User: My target is a DUF7344 domain-containing protein from Haladaptatus, possibly just one domain of it, and my binder is a nanobody.

Target: MSTKEGEETNSIDADNVPAGNAPTPTRTVSLSVSATLELLASRKRRMVLEFLREMPDDTATVAELAEHLRQSGDESTDGTCQNISMMLTHAHLPKLEDASVIEREGRTVQYRRSDRLDDWLLRVRAEETN

Starting nanobody: QVQLVESGGGLVQAGGSLRLSCAASGYTPGIVSMGWYRQAPGKERELVAGISFKYGILYYADSVKGRFTISRDNAKNTVYLQMNSLKPEDTAVYYCAAKQYLYYYYRYWGQGTQVTVSS

Computed backbone of the complex, before any changes:
């Protein structure tokens, strides 16, 4: 979809392995400007997306996501993983799922790559950390 | 900007063990996870094991759970795959791959190392 790789050799030396045999699973999504902005408006949703991107298989359980949010000090006074899991399940994950940027199966959440979302998430992180 | 160098493949009898290594060099602060893929002739490449650098979370494909162990030497940006109780169906070319912060997918790949498990 929105990739720059060729489909040829395993040559690695040029600028970041320019070709090749490297694409992630093909389930990328195209996301409008407005949809991207709405997803990025919530810090909790940004944290979910960043965590998923860093997993080896782009996949995490709701429990893992909840623990990540809890450790980041972003929970309410009831900051239990159970309370955070309920907020994820009923508020944040549905928004991501409706936009097709995640897929849910049982308690498992998998990120669907979107070039715009990934690029803008990086920019927002840069602004927040400095 | 990241180079990956694998070592440790070879021929081994069923039930034996091998340890693969993958050393990352270049702009390594951007690496967020590394994994081992394998591809048998005529089959699609599959992720068999992976490790998240920041969170230490591990992934194993069902077919290798309990037999393969992925680990990382933090000081060297080197990832290892200990493969025990090898079976003929583990025969494949094994590739080290790295996911970098800027690219959100496995952008960097090693050349691959052949693992052959004979009965």
């Amino acid at each position: 979809m929105s990739t720059k790789e060729g489909e040829e050799t395993n040559s690695i030396d040029a600028d970041n392995v320019p070709a090749g045999n490297a694409p992630t699973p093909t389930r990328t999504v195209s996301l409008s400007v407005s949809a991207t902005l709405e997803l990025l408006a919530s810090r909790k949703r940004r944290m979910v997306l960043e965590f998923l991107r860093e997993m080896p298989d782009d996949t995490a359980t709701v429990a893992e996501l909840a623990e990540h949010l809890r450790q980041s000090g972003d929970e309410s006074t009831d900051g239990t993983c159970q309370n955070i899991s309920m907020m994820l399940t009923h508020a944040h994950l549905p928004k991501l799922e409706d936009a097709s940027v995640i897929e849910r199966e049982g308690r498992t959440v998998q990120y669907r790559r979107s070039d715009r979302l990934d690029d803008w998430l990086l920019r927002v992180r840069a602004e927040e950390t400095n | 900007q990241v180079q990956l160098v694998e070592s440790g493949g070879g021929l081994v009898q069923a039930g034996g063990s091998l340890r693969l290594s993958c050393a990352a060099s270049g702009y390594t602060p951007g690496i967020v996870s590394m994994g081992w893929y394998r591809q048998a002739p005529g089959k699609e490449r599959e992720l068999v094991a992976g490790i998240s650098f920041k969170y230490g979370i591990l992934y194993y494909a069902d077919s290798v759970k309990g037999r393969f162990t992925i680990s990382r030497d933090n000081a060297k940006n080197t990832v290892y795959l200990q493969m025990n109780s090898l079976k003929p169906e583990d025969t494949a070319v094994y590739y080290c791959a790295a996911k970098q912060y800027l690219y959100y997918y496995y952008r960097y790949w090693g050349q691959g190392t052949q693992v052959t498990v004979s009965s």

Where does the nanobody sit?

Reply: Its site centres on the target's F51 to D58, where a helix runs into a loop, and extends to H68 and residues from R113 to R125. The nanobody reaches it mainly through CDR2 and CDR3, with help from CDR1 and the framework. Numbering is sequential along each chain and follows no antibody scheme. Every structure and effect on binding here is computed by a predictive model, not measured.

User: What does G50->Y + Y105->L do to the starting nanobody?

Reply: It is predicted to weaken binding greatly. Originally, G50 in CDR2 only grazes the target's P56, and Y105 in CDR3 the target's R113. The new design has no reliable pose. A tyrosine may not fit where glycine sat, but the two changes cannot be separated. The start remains the running best.

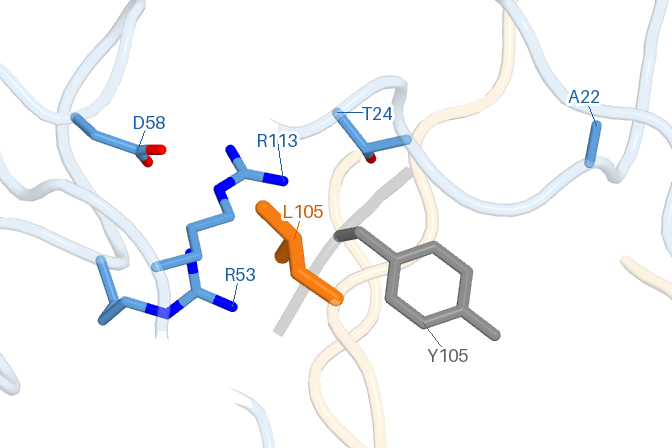
Y105->L near the target's R53, D58 and R113, with the old side chain gray, the new one orange and target residues blue. Here and below, any dashes link polar atoms that lie close in one sampled model; the discussion ignores those that don't recur across predictions.

User: And Y55->L + Y103->R?

Reply: Predicted affinity decreases sharply. The binder's Y55 lies against the target's F51, E54, M55 and H68 and hydrogen-bonds to E54, whereas Y103 just brushes the target's N16. No dependable pose emerges afterwards. Leucine plausibly cannot cover that patch as a flat ring does, though the arginine could also matter.

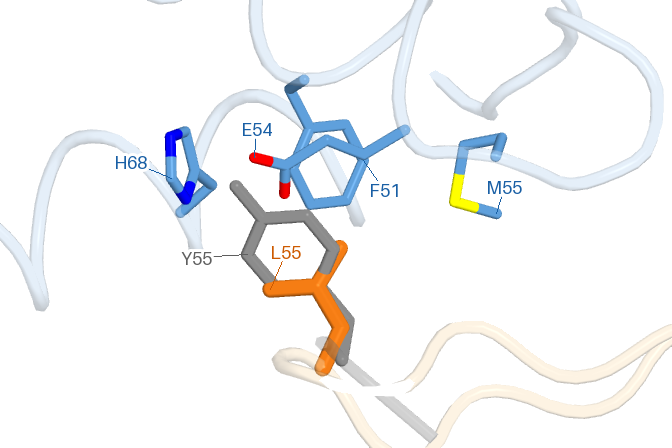
Y55->L beside the target's F51, E54, M55 and H68.

User: What about I51->Y + S52->D + Y55->F?

Reply: This design is predicted to bind far more weakly, and its placement is uncertain. Beforehand, the binder's I51 and S52 lightly touch the target's P56, with S52 also near its E54 and M55. Aspartate might repel that glutamate, while phenylalanine removes the binder's Y55 hydroxyl. Any of the changes could be responsible.

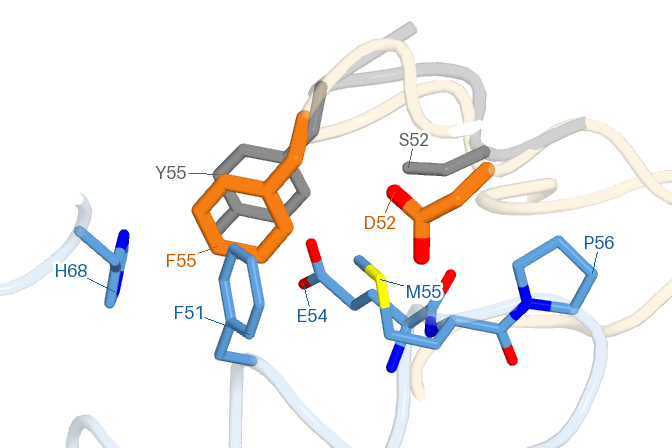
Y55->F + S52->D laid onto the earlier pose, with the target's F51, E54, M55, P56 and H68.

User: How does S52->I + L102->G + Y104->F fare?

Reply: The predicted effect is strongly negative, again without a trustworthy pose. The binder's Y104 starts against the target's R113, D115 and D118, hydrogen-bonding to D115, while its S52 and L102 make only glancing contact. Branched isoleucine may crowd the target's loop, or glycine may loosen CDR3.

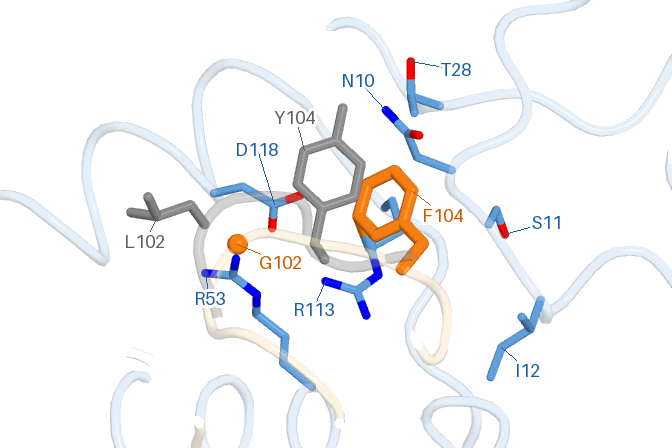
Y104->F + L102->G, with target residues including R53, R113 and D118.

User: What happens with Y101->R + Y104->G?

Reply: Predicted affinity stays about the same, so neither change is kept. The binder's Y101 rests on the target's L122 and R125, hydrogen-bonding to R125 and, through its backbone, to R53. In a shifted pose, arginine instead forms a salt bridge with the target's E54. Glycine gives up Y104's packing and hydrogen bond, and the binder's W109 leaves the target's A22. The charge pair may offset those losses.

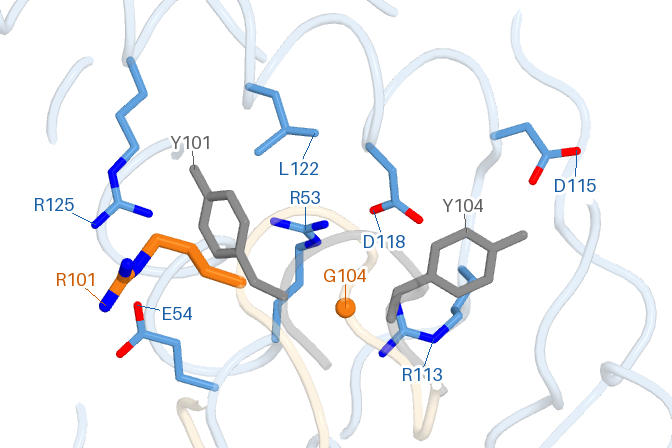
Y101->R + Y104->G among the target's R53, E54, R113, D115, L122 and R125.

User: And K54->R + Y101->S?

Reply: The predicted effect is roughly neutral, and the start is still the running best. The binder's K54 hardly reaches the target's E54, but arginine forms a salt bridge with it, at the price of approaching the target's positive R125. Serine at 101 retains only a light touch on the target's L122. As the pose moves, the binder's Y104 trades the target's R113, D118 and the D115 hydrogen bond for packing against R53. Gains and losses appear to cancel.

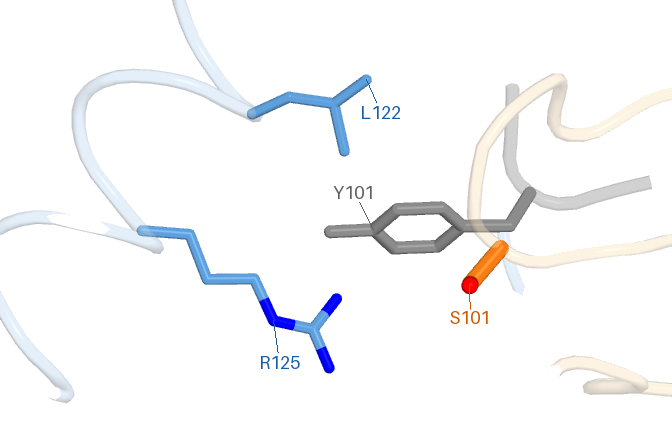
Y101->S near the target's L122 and R125.

User: What does Y55->L + Y108->F give?

Reply: Binding is predicted to weaken severely, and the nanobody cannot be placed with confidence. Its Y108 has no consistent target contact to lose, so suspicion falls on removing the Y55 ring from the patch around the target's F51. An indirect effect of the other change remains possible.

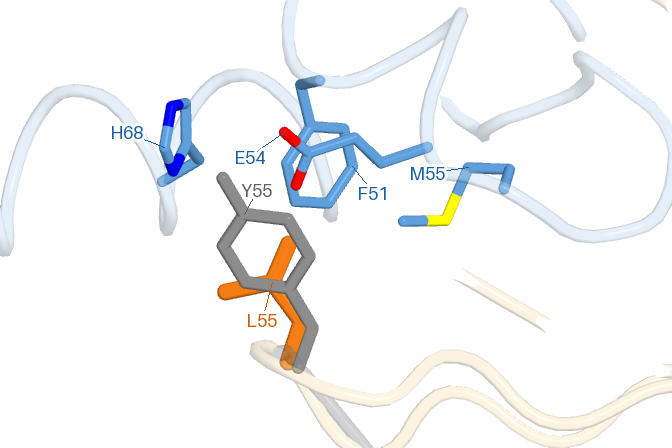
Y55->L laid onto the earlier pose, against the target's F51, E54, M55 and H68.

User: How about Y106->F + R107->Q?

Reply: There is a large decrease in predicted affinity. The binder's Y106 sits against the target's P56 and hydrogen-bonds to its backbone. Phenylalanine, lacking the hydroxyl, lies by the target's S11 and I12 instead. Binder position 107 makes only faint contact either way. The shifted pose adds some polar contacts, but pulls the binder's Y59 off the target's P56 and D57 and puts the binder's K99 near the target's like-charged R53. The hydroxyl may therefore help hold the nanobody in register.

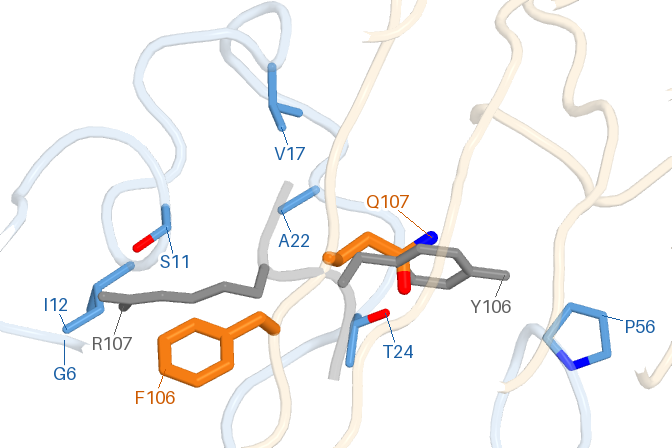
Y106->F + R107->Q, with target residues including S11, I12 and P56.

User: And I51->F + Y103->H?

Reply: It is predicted to bind more weakly. Binder position 51 still skims the target's P56, and 103 swaps a marginal contact with the target's N16 for one with L122, which explains little. The pose shifts, though: despite new contacts elsewhere, the binder's Y59 leaves the target's loop and its Y101 loses the hydrogen bond to the target's R125. That rearrangement may be the cost.

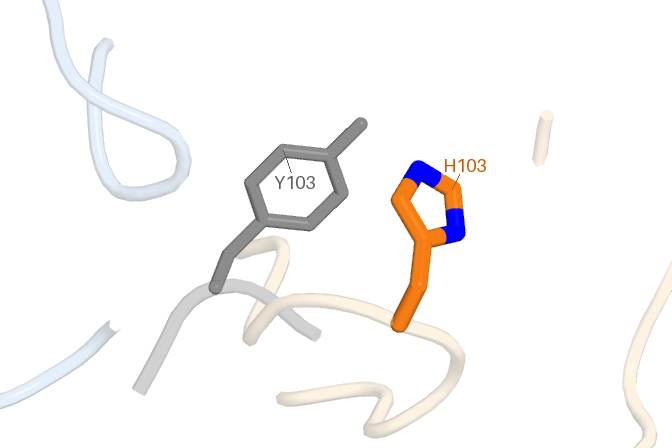
Y103->H with the old binder laid onto the new pose, and no target residue close enough to draw.

User: What comes of S33->Y + G50->L + Y55->L?

Reply: The predicted effect is heavily negative, with no credible pose. The binder's small S33 and G50 both border the target's P56, where larger side chains might clash. The Y55 ring is gone again too, so the blame cannot be divided.

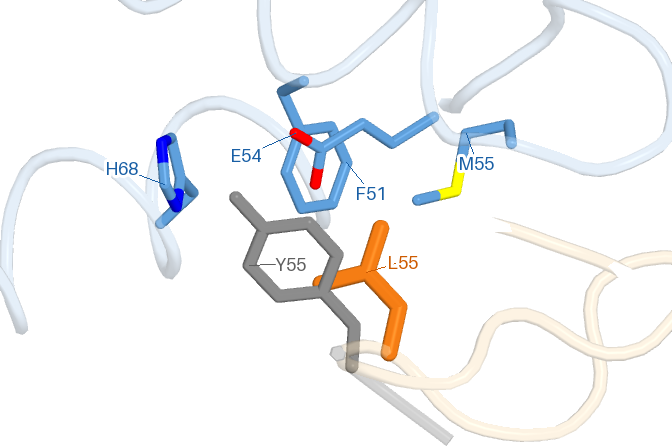
Y55->L placed on the earlier pose, beside the target's F51, E54, M55 and H68.

User: What about Y101->F + Y103->V?

Reply: Predicted affinity falls steeply. Phenylalanine still packs against the target's L122 but lacks Y101's hydrogen bonds to the target's R53 and R125. Valine grazes L122 where Y103 grazed the target's N16. In the altered pose, the binder's Y59 again loses the target's P56 and D57. Since serine at 101 also drops those hydrogen bonds in a neutral design, the valine or the overall shift may matter more.

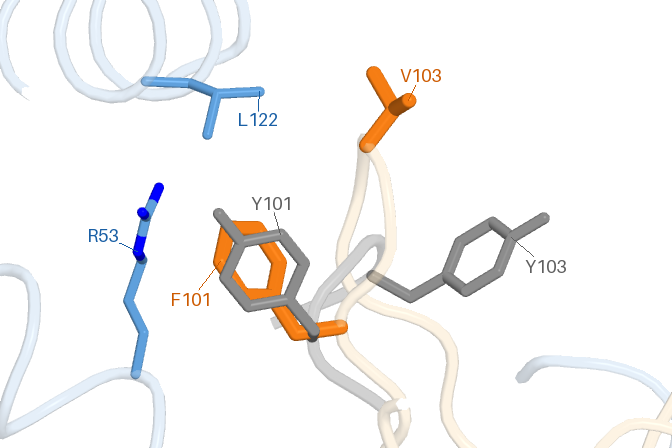
Y101->F + Y103->V by the target's R53 and L122, with the old binder laid onto the new pose.

User: And L102->I + Y104->G?

Reply: This pair is predicted to strengthen binding, and the design becomes the running best. Isoleucine lightly touches the target's R53 as well as L122. Glycine surrenders the tyrosine's contacts but, in a shifted pose, hydrogen-bonds through its backbone to the target's R113. Its flexibility may let CDR3 settle more comfortably. The same glycine gives no net gain alongside Y101->R, however, so it cannot take sole credit.

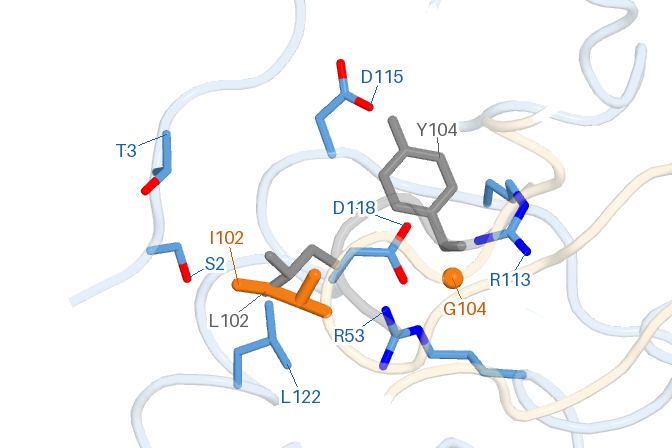
L102->I + Y104->G among the target's R53, R113, D115, D118 and L122.

User: On that design, what does Y55->F + Y101->R + Y103->L do?

Reply: It is predicted to weaken binding, so these changes are dropped. Phenylalanine keeps Y55's packing and adds the target's E50. Arginine exchanges the target's R125 for salt bridges with its E50 and E54. Light contacts at binder position 103 move from the target's R53 and R113 to D119 and L122. The cost seems to lie in the shifted pose, which lifts the binder's Y59 off the loop and breaks its G104 hydrogen bond.

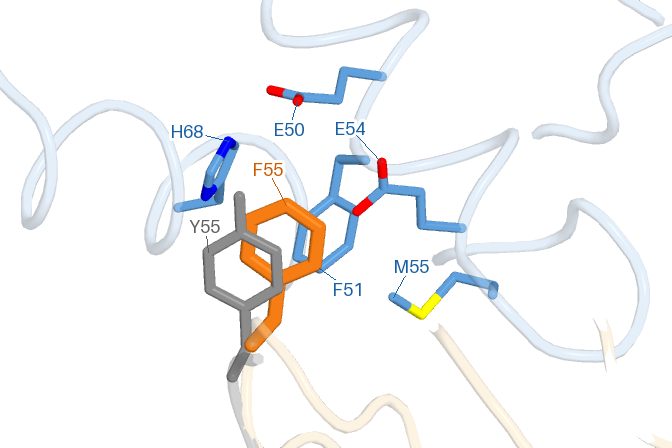
Y55->F with the target's E50, F51, E54, M55 and H68, the old binder laid onto the new pose.

User: How does S33->A + K54->R + Y101->R fare?

Reply: Predicted affinity increases, making this the running best. Both arginines form salt bridges with the target's E54, which the old lysine only brushed. The binder's R101 leaves the target's R125, keeps the packing on L122 and makes a backbone hydrogen bond to R53. Alanine, like serine, makes little contact. The binder's S52 also gains a hydrogen bond to the target's E54 backbone, and its Y105 settles against the target's R113. Positive charge around the glutamate probably helps, although neither arginine is tested alone and both appear in designs without a gain.

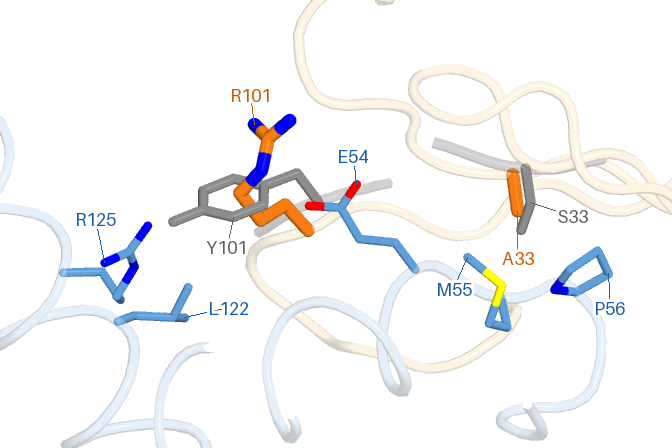
Y101->R + S33->A near the target's E54, M55, P56, L122 and R125.

User: And Y55->F + L58->T + Q100->D?

Reply: Predicted binding is essentially unchanged, and the running best stands. Phenylalanine covers the target's F51, E54, M55 and H68 just as tyrosine does, suggesting that the ring matters more than the hydroxyl here. Binder positions 58 and 100 have no stable contact before or after. The binder's S52 loses its hydrogen bond, while its I102 gains one to the target's R53.

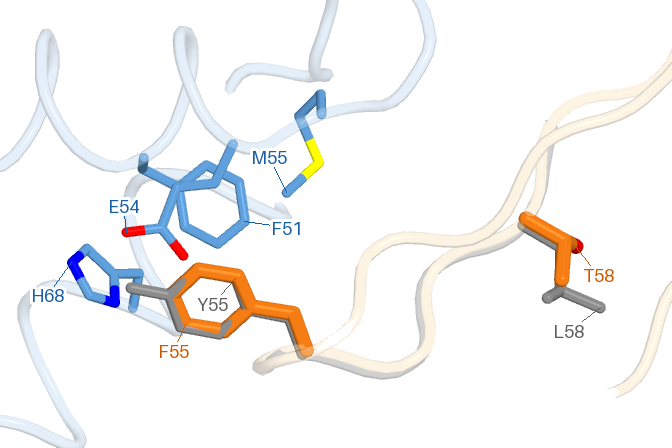
Y55->F + L58->T, with the target's F51, E54, M55 and H68.

User: Which design is best overall?

Reply: The one carrying S33->A + K54->R + Y101->R + L102->I + Y104->G, which is predicted to bind more tightly than the start and has a confidently modelled interface.

Its sequence: QVQLVESGGGLVQAGGSLRLSCAASGYTPGIVAMGWYRQAPGKERELVAGISFRYGILYYADSVKGRFTISRDNAKNTVYLQMNSLKPEDTAVYYCAAKQRIYGYYRYWGQGTQVTVSS

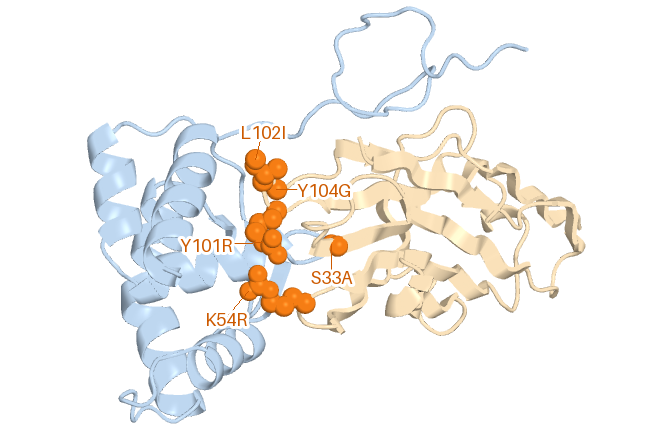
The whole final complex, with the target pale blue, the binder pale orange and side chains that differ from the start as orange spheres.

User: What does this target want from a binder?

Reply: The predictions favor an aromatic ring at binder position 55, covering the target's F51, M55 and H68, and arginines at 54 and 101 together, paired with the target's E54. Along the target's P56 to D58, they favor the binder's Y59 for packing and Y106 for packing and a hydrogen bond. The binder's K99, never varied, adds a salt bridge to the target's D58 and hydrogen bonds to the nearby backbone. In CDR3, isoleucine at 102 and glycine at 104 are favored as a pair.

They disfavor designs with leucine at 55, phenylalanine at 106, larger side chains at 33 or 50 to 52, or a replacement for Y103, though each of these comes with other changes. Every design that pulls the binder's Y59 off the target's P56 and D57 is predicted to bind more weakly, even when it gains salt bridges, so new contacts seem most useful when that hold on the loop survives.